The target is a cupin domain-containing protein from Clostridia.

Target sequence: MSIHDLGSFPVDWKEARKTGEFTKVTDETSLKVVSGDKTPVLLSFRASSDCVHMGDMVIPAGGVGPRQTEYDTHKGDAVFYVSKGTVTFLLPKTHDVYEVHEKEYVFIPENTQYKCINYASAVAKVIFIIAPEL

Starting antibody Fv (numbered sequentially along each chain, with H: and L: marking heavy and light residues and target residues unprefixed): VH: EVQLVQSGGGLVKPGGSLRLSCAASGITFGIAIMSWVRQAPGKGLEWVSVIYYGDGIYYADSVKGRFTISRDNSKNTLYLQMNSLRAEDTAVYYCARLFINYDYYIRFDYWGQGTLVTVSS VL: DIQMTQSPSSLSASVGDRVTITCRASQSIDSNLNWYQQKPGKAPKLLIYAASTLQSGVPSRFSGSGSETEFTLTISSLHPDDFATYYCQQGYTFYPWTFGQGTKVEIK

Co-folded model of the target and the binder:
């Protein structure tokens, strides 16, 4: 199932490529997805095409993202930027734990399992860029 | 120019069912986060339910298992199916849009006109 | 659930008065506090979000302050249009949400 089936995305990438027109993306036009039971995570999709996906993830204190119970993996490479707070990345294959602080980046190559956890007492925000596939 | 127009209220006996509708215009419904909030006569506001995109559908404990929130994007319409109604469900029911900005602050920024539901023998 | 307590439950004031309403949360909600105005027979109207940010189209005589657990709504100079019931509401996380019990502002 394509992520484009979730709702209305602010960028029609096929039309934008055809016309070459600029598209400004705002909070009013971004698709927001919330999931989880006790500590829901907010995913905001800012732009998505067949080759690049960008958005942000808001993780409340004690929250686990993007999925609550499973490790995530992507067919594409991922860059995560912590714009607020501190987020711990768990890599189960290597048993590595990385604490990523505000204004720091992490690169996770394609097909690598990870989980991110907000152990702090304040909300965390993570910007993601994933290419070519989620 | 945002409008949330509600319908479907009325009088119903305890144990009965009722379906509320909220038709939206002036917003992009395909990204809208929609919610129901109710107000018993002479009382304050109580959040009832919210529907996000994804699997984020949530209910207040007082209605969980009896009420079902849903939407039809082809009709720009939000619904609340209320089953097993009780006297304490008597209230004006409002639909509202929940907005979340870049800094993750949330609020109910647009409201429907309200629909009275009376549950009485 | 996060309990929201407003004070006072009601007050009487004259046009031109400064009015202050307080709202207390049972735990820290950072600045995730909204204020709504409701007139009889009407839907609530958002006045302030994020504790202190004025919603578009709301008169500047309304202001909000506070953080963590204690918040205030201030009307600097009461207008005839301001006689209404005011509700605070915590917006901490993505569900659930709770409202204060309301504060009725009446003409003296």
């Amino acid at each position: 199932m394509s992520i484009h089936d979730l709702g209305s995305f602010p960028v029609d990438w096929k039309e934008a490529r055809k016309t070459g027109e600029f598209t400004k993306v705002t909070d009013e036009t971004s698709l927001k997805v919330v999931s989880g039971d006790k500590t829901p995570v907010l995913l905001s999709f800012r732009a998505s095409s067949d080759c690049v996906h960008m958005g942000d993830m808001v993780i409340p204190a004690g929250g686990v993202g993007p999925r609550q119970t499973e490790y995530d993996t992507h067919k594409g490479d991922a860059v995560f930027y912590v714009s607020k707070g501190t987020v711990t990345f768990l890599l189960p294959k290597t048993h590595d734990v990385y604490e990523v602080h505000e204004k720091e980046y992490v690169f996770i190559p394609e097909n690598t399992q990870y989980k991110c956890i907000n152990y702090a007492s304040a909300v965390a925000k993570v910007i993601f860029i994933i290419a070519p596939e989620l | 120019e945002v409008q949330l127009v509600q319908s479907g209220g009325g009088l119903v006996k305890p144990g009965g069912s009722l379906r509320l509708s909220c038709a939206a215009s002036g917003i992009t419904f395909g990204i809208a986060i929609m919610s129901w909030v109710r107000q018993a006569p002479g009382k304050g506001l109580e959040w009832v339910s919210v529907i996000y995109y994804g699997d984020g559908i949530y209910y207040a404990d007082s209605v969980k298992g009896r009420f079902t929130i849903s939407r039809d994007n082809s009709k720009n319409t939000l619904y609340l199916q209320m089953n097993s109604l009780r006297a304490e469900d008597t209230a004006v029911y409002y639909c509202a849009r929940l907005f979340i900005n870049y800094d993750y602050y949330i609020r109910f920024d647009y409201w429907g006109q309200g629909t009275l539901v009376t549950v009485s023998s | 659930d996060i309990q929201m307590t407003q004070s006072p439950s009601s007050l009487s004031a004259s046009v031109g008065d400064r009015v202050t309403i307080t709202c207390r949360a049972s735990q820290s909600i950072d600045s995730n506090l909204n204020w709504y105005q409701q007139k009889p027979g009407k839907a609530p109207k958002l006045l302030i979000y994020a504790a202190s940010t004025l919603q578009s189209g709301v008169p500047s005589r309304f202001s909000g302050s506070g953080s963590e657990t204690e918040f205030t709504l201030t009307i600097s100079s009461l207008h005839p249009d301001d006689f209404a019931t005011y509700y605070c509401q915590q917006g901490y996380t993505f569900y659930p949400w709770t409202f204060g019990q309301g504060t009725k502002v009446e003409i003296k």

Every structure and outcome described here comes from computational prediction, not from measurement.

## Mutant 1

H:Tyr102Arg + L:Phe94Val gives a better predicted binder and becomes the parent sequence. In CDR-H3, arginine keeps the tyrosine's backbone hydrogen bonds to Asp27 and Lys125. In CDR-L3, the smaller valine vacates a hydrophobic patch formed by Pro40, Leu42, Val58 and Pro60. The pose shifts, and H:Tyr104 takes over this patch, hydrogen bonding to the Pro40 backbone. That rearrangement may explain the gain.

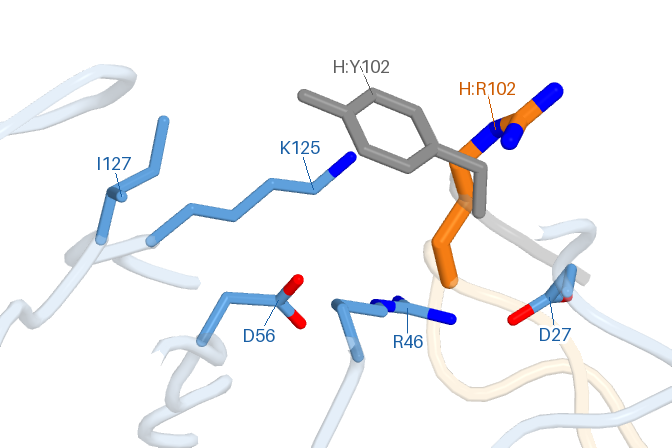
H:Tyr102Arg near Asp27 and Lys125, with the old side chain gray, the new one orange and target residues blue. These views use one predicted model apiece and draw its polar contacts as dashes; the text follows the consensus of the predictions, so the two can differ.

## Mutant 2

With H:Ile31Phe + H:Tyr104Met + L:Val94His, predicted affinity is much lower. Phenylalanine in CDR-H1 adds Ser8 and Pro10 to the isoleucine's contacts with Phe9 and Leu31. However, methionine loses the Pro40 hydrogen bond and Pro60 packing, and histidine finds no stable partner. The losses around the patch probably outweigh the added packing.

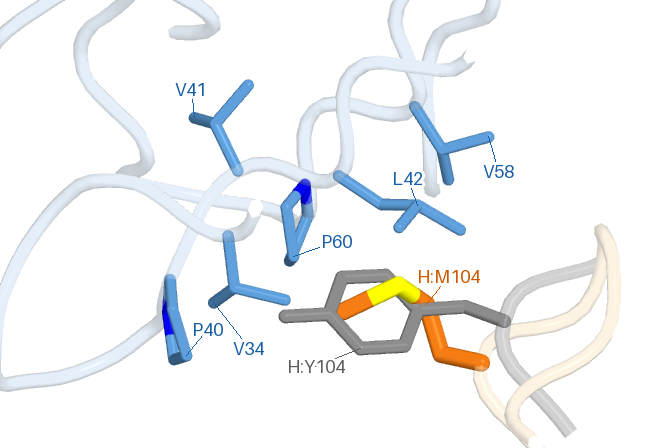
H:Tyr104Met beside Pro40, Leu42, Val58 and Pro60.

## Mutant 3

H:Asn101Thr + L:Val94Phe + L:Tyr95Thr greatly reduces predicted binding. H:101 stays at the fringe of the interface, and the restored phenylalanine meets Val34 and Pro40. Threonine at L:95 lacks the tyrosine's reach to Pro40, which H:Tyr58 also releases, so one new aromatic contact may not repay those lost.

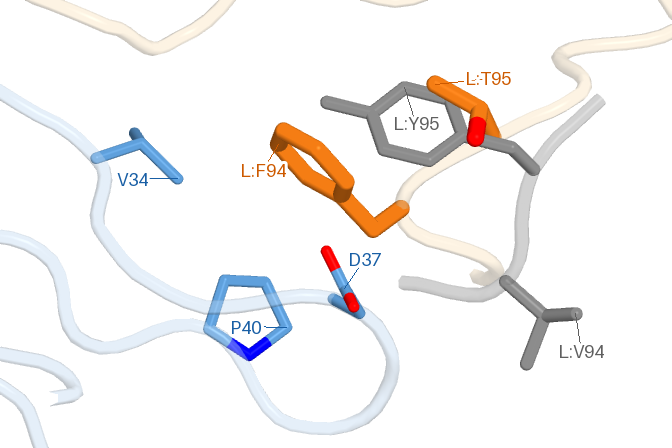
L:Val94Phe + L:Tyr95Thr near Val34, Asp37 and Pro40, with the parent overlaid on the new pose.

## Mutant 4

H:Ile31Thr + H:Asn101Gln + L:Val94Lys is a far poorer predicted binder, and no reliable complex emerges. Of the replaced residues, only H:Ile31 is well packed in the parent. A polar threonine may suit its nonpolar partners, Phe9 and Leu31, less well.

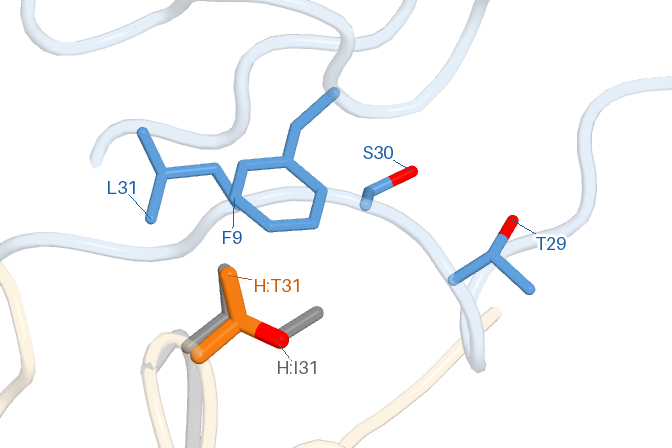
H:Ile31Thr near Phe9 and Leu31, overlaid on the parent's pose.

## Mutant 5

Predicted binding is sharply reduced by H:Ile100Glu + H:Asn101Phe + H:Tyr104Met. The pose is uncertain, so only the parent offers clues. Glutamate puts a charge where isoleucine lies against Leu42, and methionine removes the aromatic ring covering the patch.

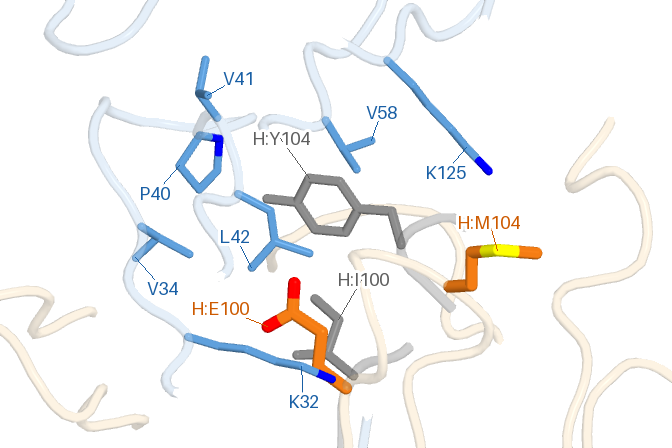
H:Tyr104Met + H:Ile100Glu near Lys32, Leu42 and Val58, overlaid on the parent's pose.

## Mutant 6

For H:Tyr52Ile + H:Phe99Asn + H:Tyr104Met, predicted affinity is far lower, and the antibody cannot be placed with confidence. Aromatic rings disappear from H:52 against Val34, H:99 against Asp27 and Glu28, and H:104 on the patch. Their replacements probably bury less surface.

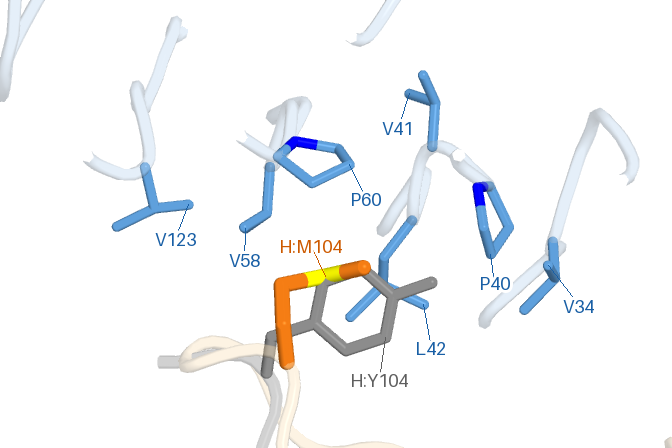
H:Tyr104Met among Val34, Pro40, Leu42 and Val58.

## Mutant 7

H:Ile31Asn + H:Phe99Lys + L:Tyr95Asp yields a much poorer predicted binder with no dependable pose. Each substitution makes a packing residue more polar. Lysine might seem to complement Asp27 and Glu28, but any such attraction fails to rescue this combination.

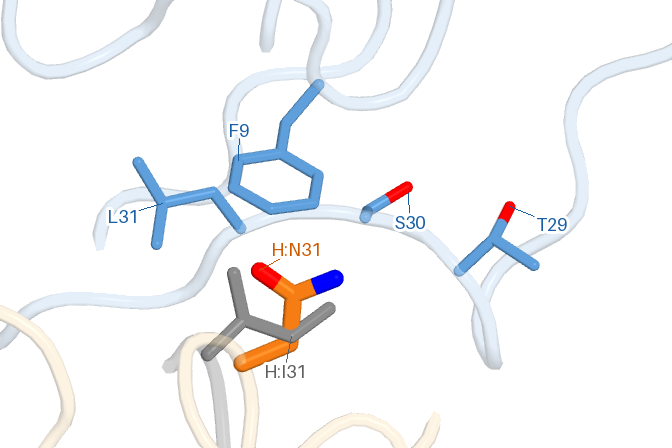
H:Ile31Asn near Phe9 and Leu31, overlaid on the parent's pose.

## Mutant 8

With H:Tyr53Val + H:Phe99Asn + H:Asp103Gly, predicted binding is greatly reduced and the pose is unresolved. In the parent, H:Tyr53 of CDR-H2 rests against Met1, Leu31 and Val33, while H:Asp103 forms a salt bridge with Lys125. Valine has less reach, and glycine removes the charge and may loosen CDR-H3.

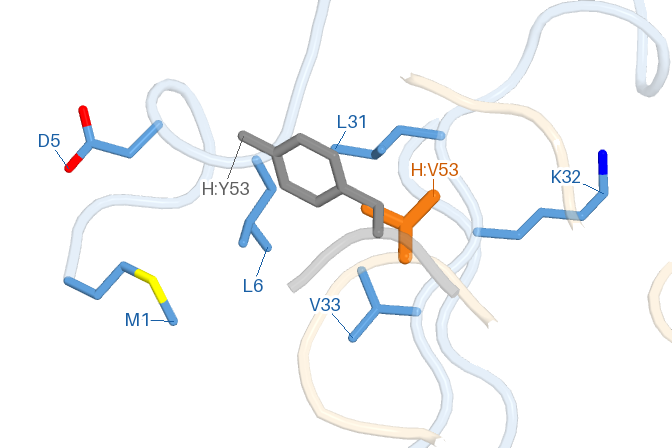
H:Tyr53Val beside Met1, Leu31 and Val33.

## Mutant 9

H:Tyr58His + H:Tyr104Leu + L:Tyr95Ala lowers predicted affinity, though less severely. Leucine still covers Leu42, Val58 and Pro60, which may limit the damage. Histidine only grazes Asp37, giving up the tyrosine's Val34 packing and hydrogen bond to the Gly36 backbone. All the substituted positions lose Pro40, although L:Val94 now reaches it.

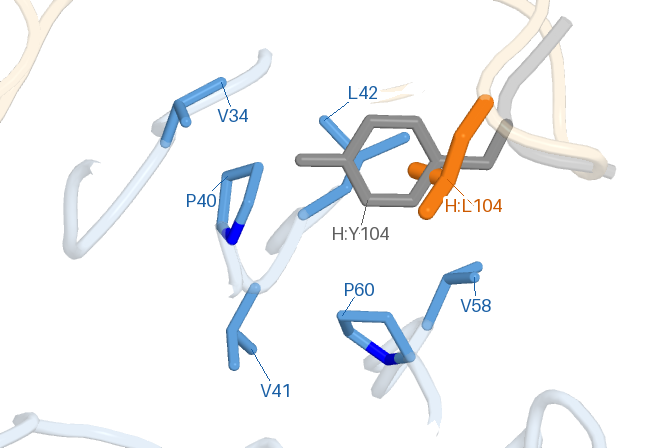
H:Tyr104Leu beside Pro40, Leu42, Val58 and Pro60.

## Mutant 10

H:Ile31Gln + H:Asp103Asn + H:Tyr104Glu is a far poorer predicted binder, without a trustworthy pose. It neutralizes the partner of Lys125 and brings polar groups to both the Phe9 site and the hydrophobic patch. Any of these could contribute.

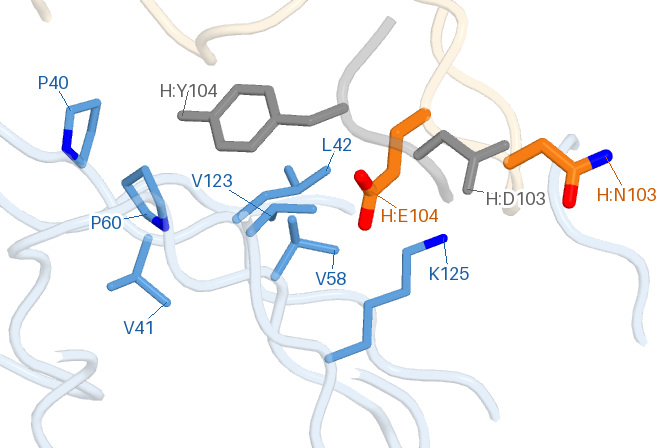
H:Tyr104Glu + H:Asp103Asn near Leu42, Val58 and Lys125.

## Mutant 11

After H:Ile33Val + H:Tyr104Asp, predicted affinity is much lower and no pose is well defined. H:Ile33 only brushes Lys32 in the parent. The likelier cost is that a short, charged aspartate leaves the patch uncovered, although the substitutions are not tested separately.

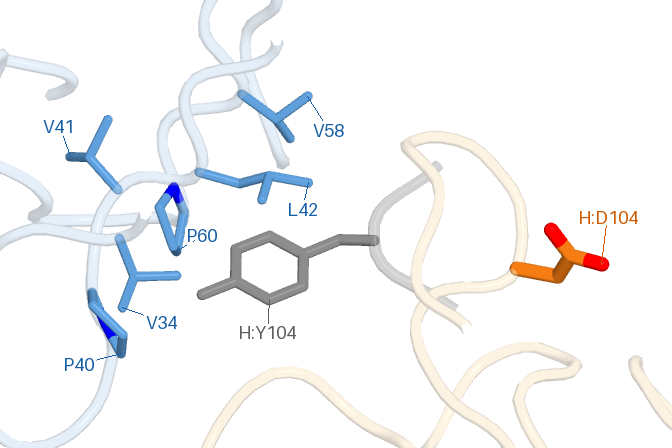
H:Tyr104Asp near Pro40, Leu42 and Val58, overlaid on the parent's pose.

## Mutant 12

H:Tyr58His + H:Tyr104Val strongly reduces predicted binding and leaves the pose in doubt. Both tyrosines combine packing with a hydrogen bond to the target backbone, at Gly36 and Pro40 respectively. The shorter replacements probably cannot reproduce both roles.

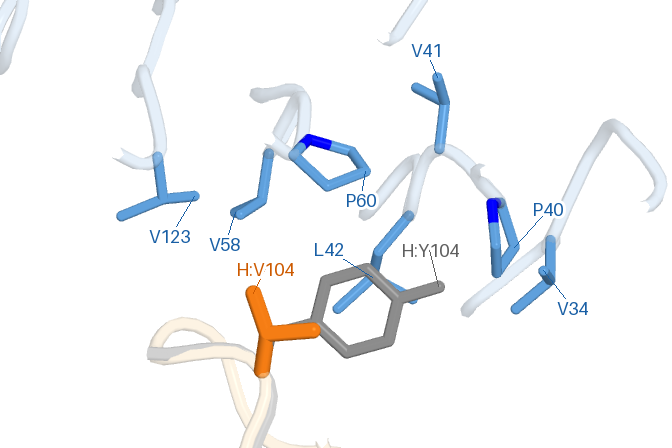
H:Tyr104Val beside Pro40, Leu42 and Val58.

## Mutant 13

For H:Ile100Trp + H:Tyr104Trp + L:Tyr95Glu, predicted affinity is far lower. No reliable structure shows why. Two tryptophans may crowd the surface around Leu42, and glutamate may be a poor replacement for the ring against Pro40.

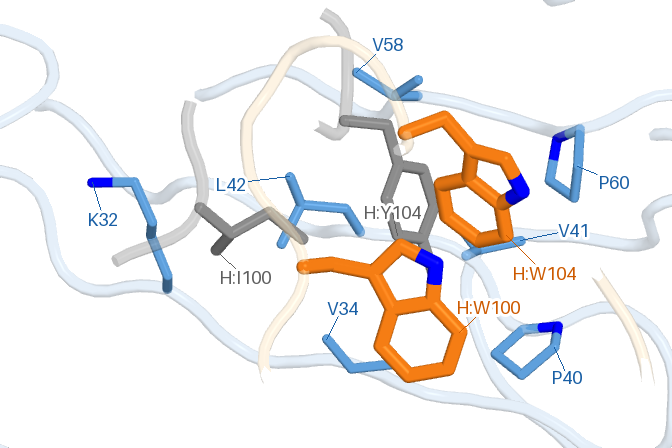
H:Tyr104Trp + H:Ile100Trp near Lys32, Pro40 and Leu42.

## Mutant 14

H:Thr28Ile + H:Tyr104Asp + L:Val94Leu improves predicted binding and becomes the parent sequence. Isoleucine packs against Phe9, which threonine hardly reaches. Aspartate retains Val58 and forms a salt bridge with Lys125, despite lying near the like-charged Asp56. Leucine engages Val34, Pro40, Val41 and Leu42, and elsewhere H:Arg97 gains a salt bridge with Glu28.

The same aspartate appears in mutant 11 with the opposite outcome, so context matters. Plausibly, L:Leu94 covers hydrophobic surface that the tyrosine leaves behind, freeing H:104 to pair with the lysine.

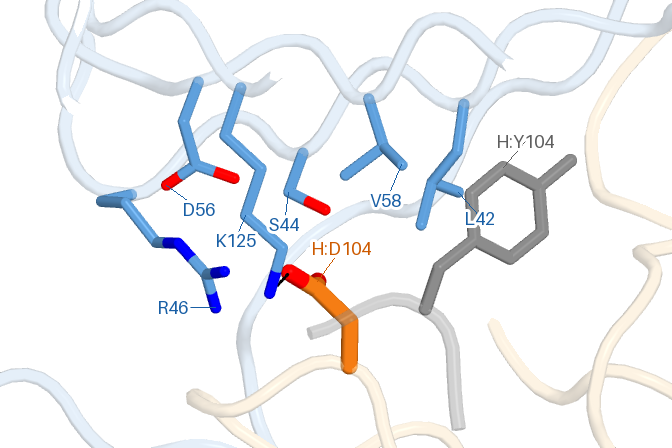
H:Tyr104Asp near Asp56, Val58 and Lys125, with the previous parent overlaid on the new pose.

## Mutant 15

With H:Gly30Gln + H:Ile33Val + H:Arg107Trp, predicted affinity is higher, and all three enter the parent sequence. Glutamine adds packing against Phe9 where glycine has no lasting contact. Valine preserves the Lys32 contact, and H:Tyr53 gains a main-chain hydrogen bond with that residue. Neither side chain at H:107 steadily touches the target, so contacts do not explain any contribution there.

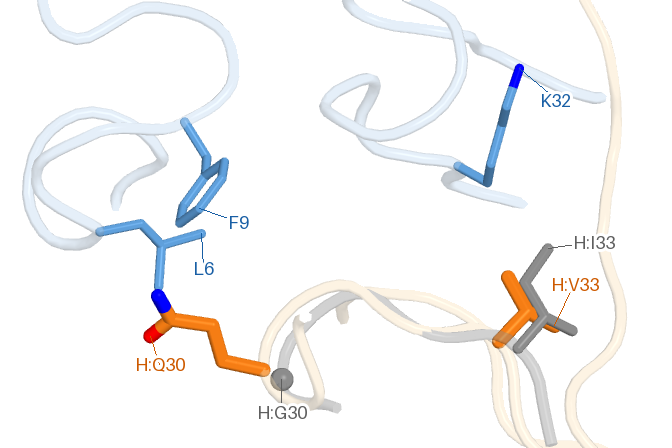
H:Ile33Val + H:Gly30Gln near Leu6, Phe9 and Lys32.

## Mutant 16

H:Tyr58Leu + H:Asp104Tyr + L:Leu94Trp makes a much poorer predicted binder. Leucine at H:58 loses Val34 and the Gly36 hydrogen bond. The returning tyrosine contacts Leu42 and Val58, while the Lys125 salt bridge passes to H:Asp103. Tryptophan exchanges all the packing of L:Leu94 for Pro60 alone. The pose shifts, perhaps because two large rings compete for one patch.

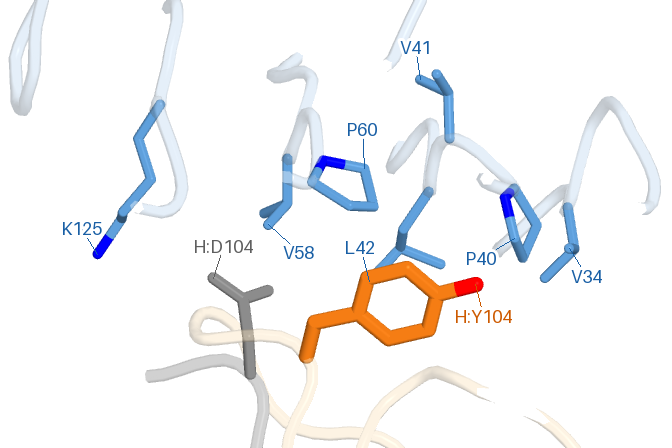
H:Asp104Tyr near Leu42, Val58 and Lys125.

## Mutant 17

H:Gln30Ser + H:Arg102Tyr + L:Leu94Phe reduces predicted binding, so the parent sequence stands. Serine loses Phe9. Tyrosine adds contacts with Val25, Thr26 and Arg46 but forfeits the salt bridge that arginine now makes with Asp27. Phenylalanine trades Pro40 and Val41 for Val58. The new contacts apparently do not compensate for the old.

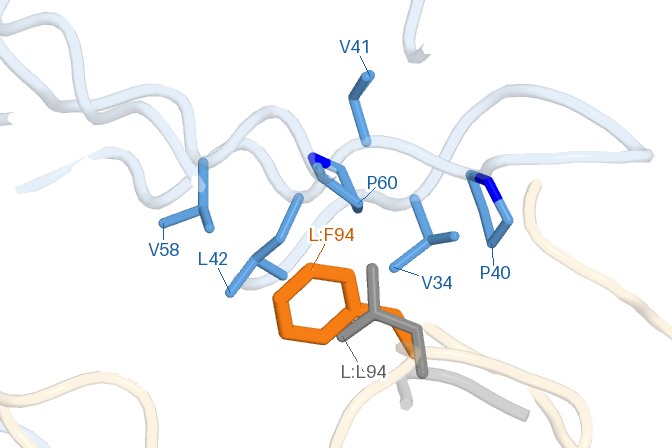
L:Leu94Phe among Val34, Pro40, Leu42 and Val58.

## What the predictions favor

The best design is mutant 15, a far better predicted binder than the start. It carries H:Thr28Ile + H:Gly30Gln + H:Ile33Val + H:Tyr102Arg + H:Tyr104Asp + H:Arg107Trp + L:Phe94Leu.

Final sequence: VH: EVQLVQSGGGLVKPGGSLRLSCAASGIIFQIAVMSWVRQAPGKGLEWVSVIYYGDGIYYADSVKGRFTISRDNSKNTLYLQMNSLRAEDTAVYYCARLFINRDDYIWFDYWGQGTLVTVSS VL: DIQMTQSPSSLSASVGDRVTITCRASQSIDSNLNWYQQKPGKAPKLLIYAASTLQSGVPSRFSGSGSETEFTLTISSLHPDDFATYYCQQGYTLYPWTFGQGTKVEIK

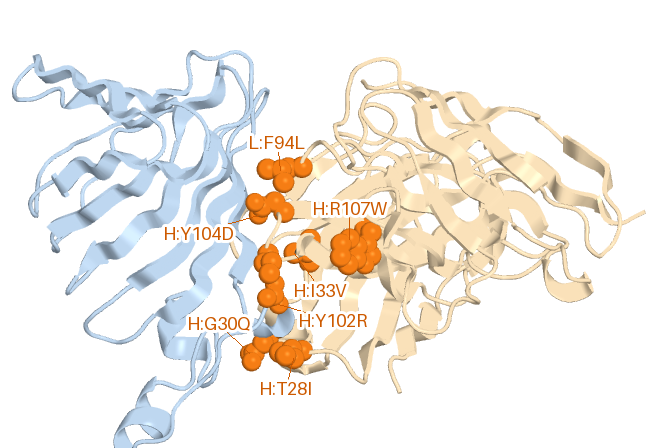
The final complex, with the target pale blue, the binder pale orange and side chains that differ from the start as orange spheres.

Because substitutions are made in groups, individual preferences remain inferences. The predictions favor covering two hydrophobic regions. Around Phe9 and Leu31, side chains long enough to pack do this at H:Ile28, H:Gln30, H:Ile31 and H:Tyr53. Around Val34, Pro40 and Leu42, the aliphatic L:Leu94 and H:Ile100 work with tyrosines at H:52, H:58 and L:95, the last two also hydrogen bonding to the target backbone.

In CDR-H3 they favor complementary charges alongside the H:Phe99 ring: H:Arg97 for Glu28, H:Arg102 for Asp27 and H:Asp104 for Lys125, the last apparently only when another residue covers Pro40 and Leu42. They disfavor combinations that strip the retained aromatic rings, make H:31 or H:100 polar, or leave the Pro40 patch either bare or crowded with large side chains.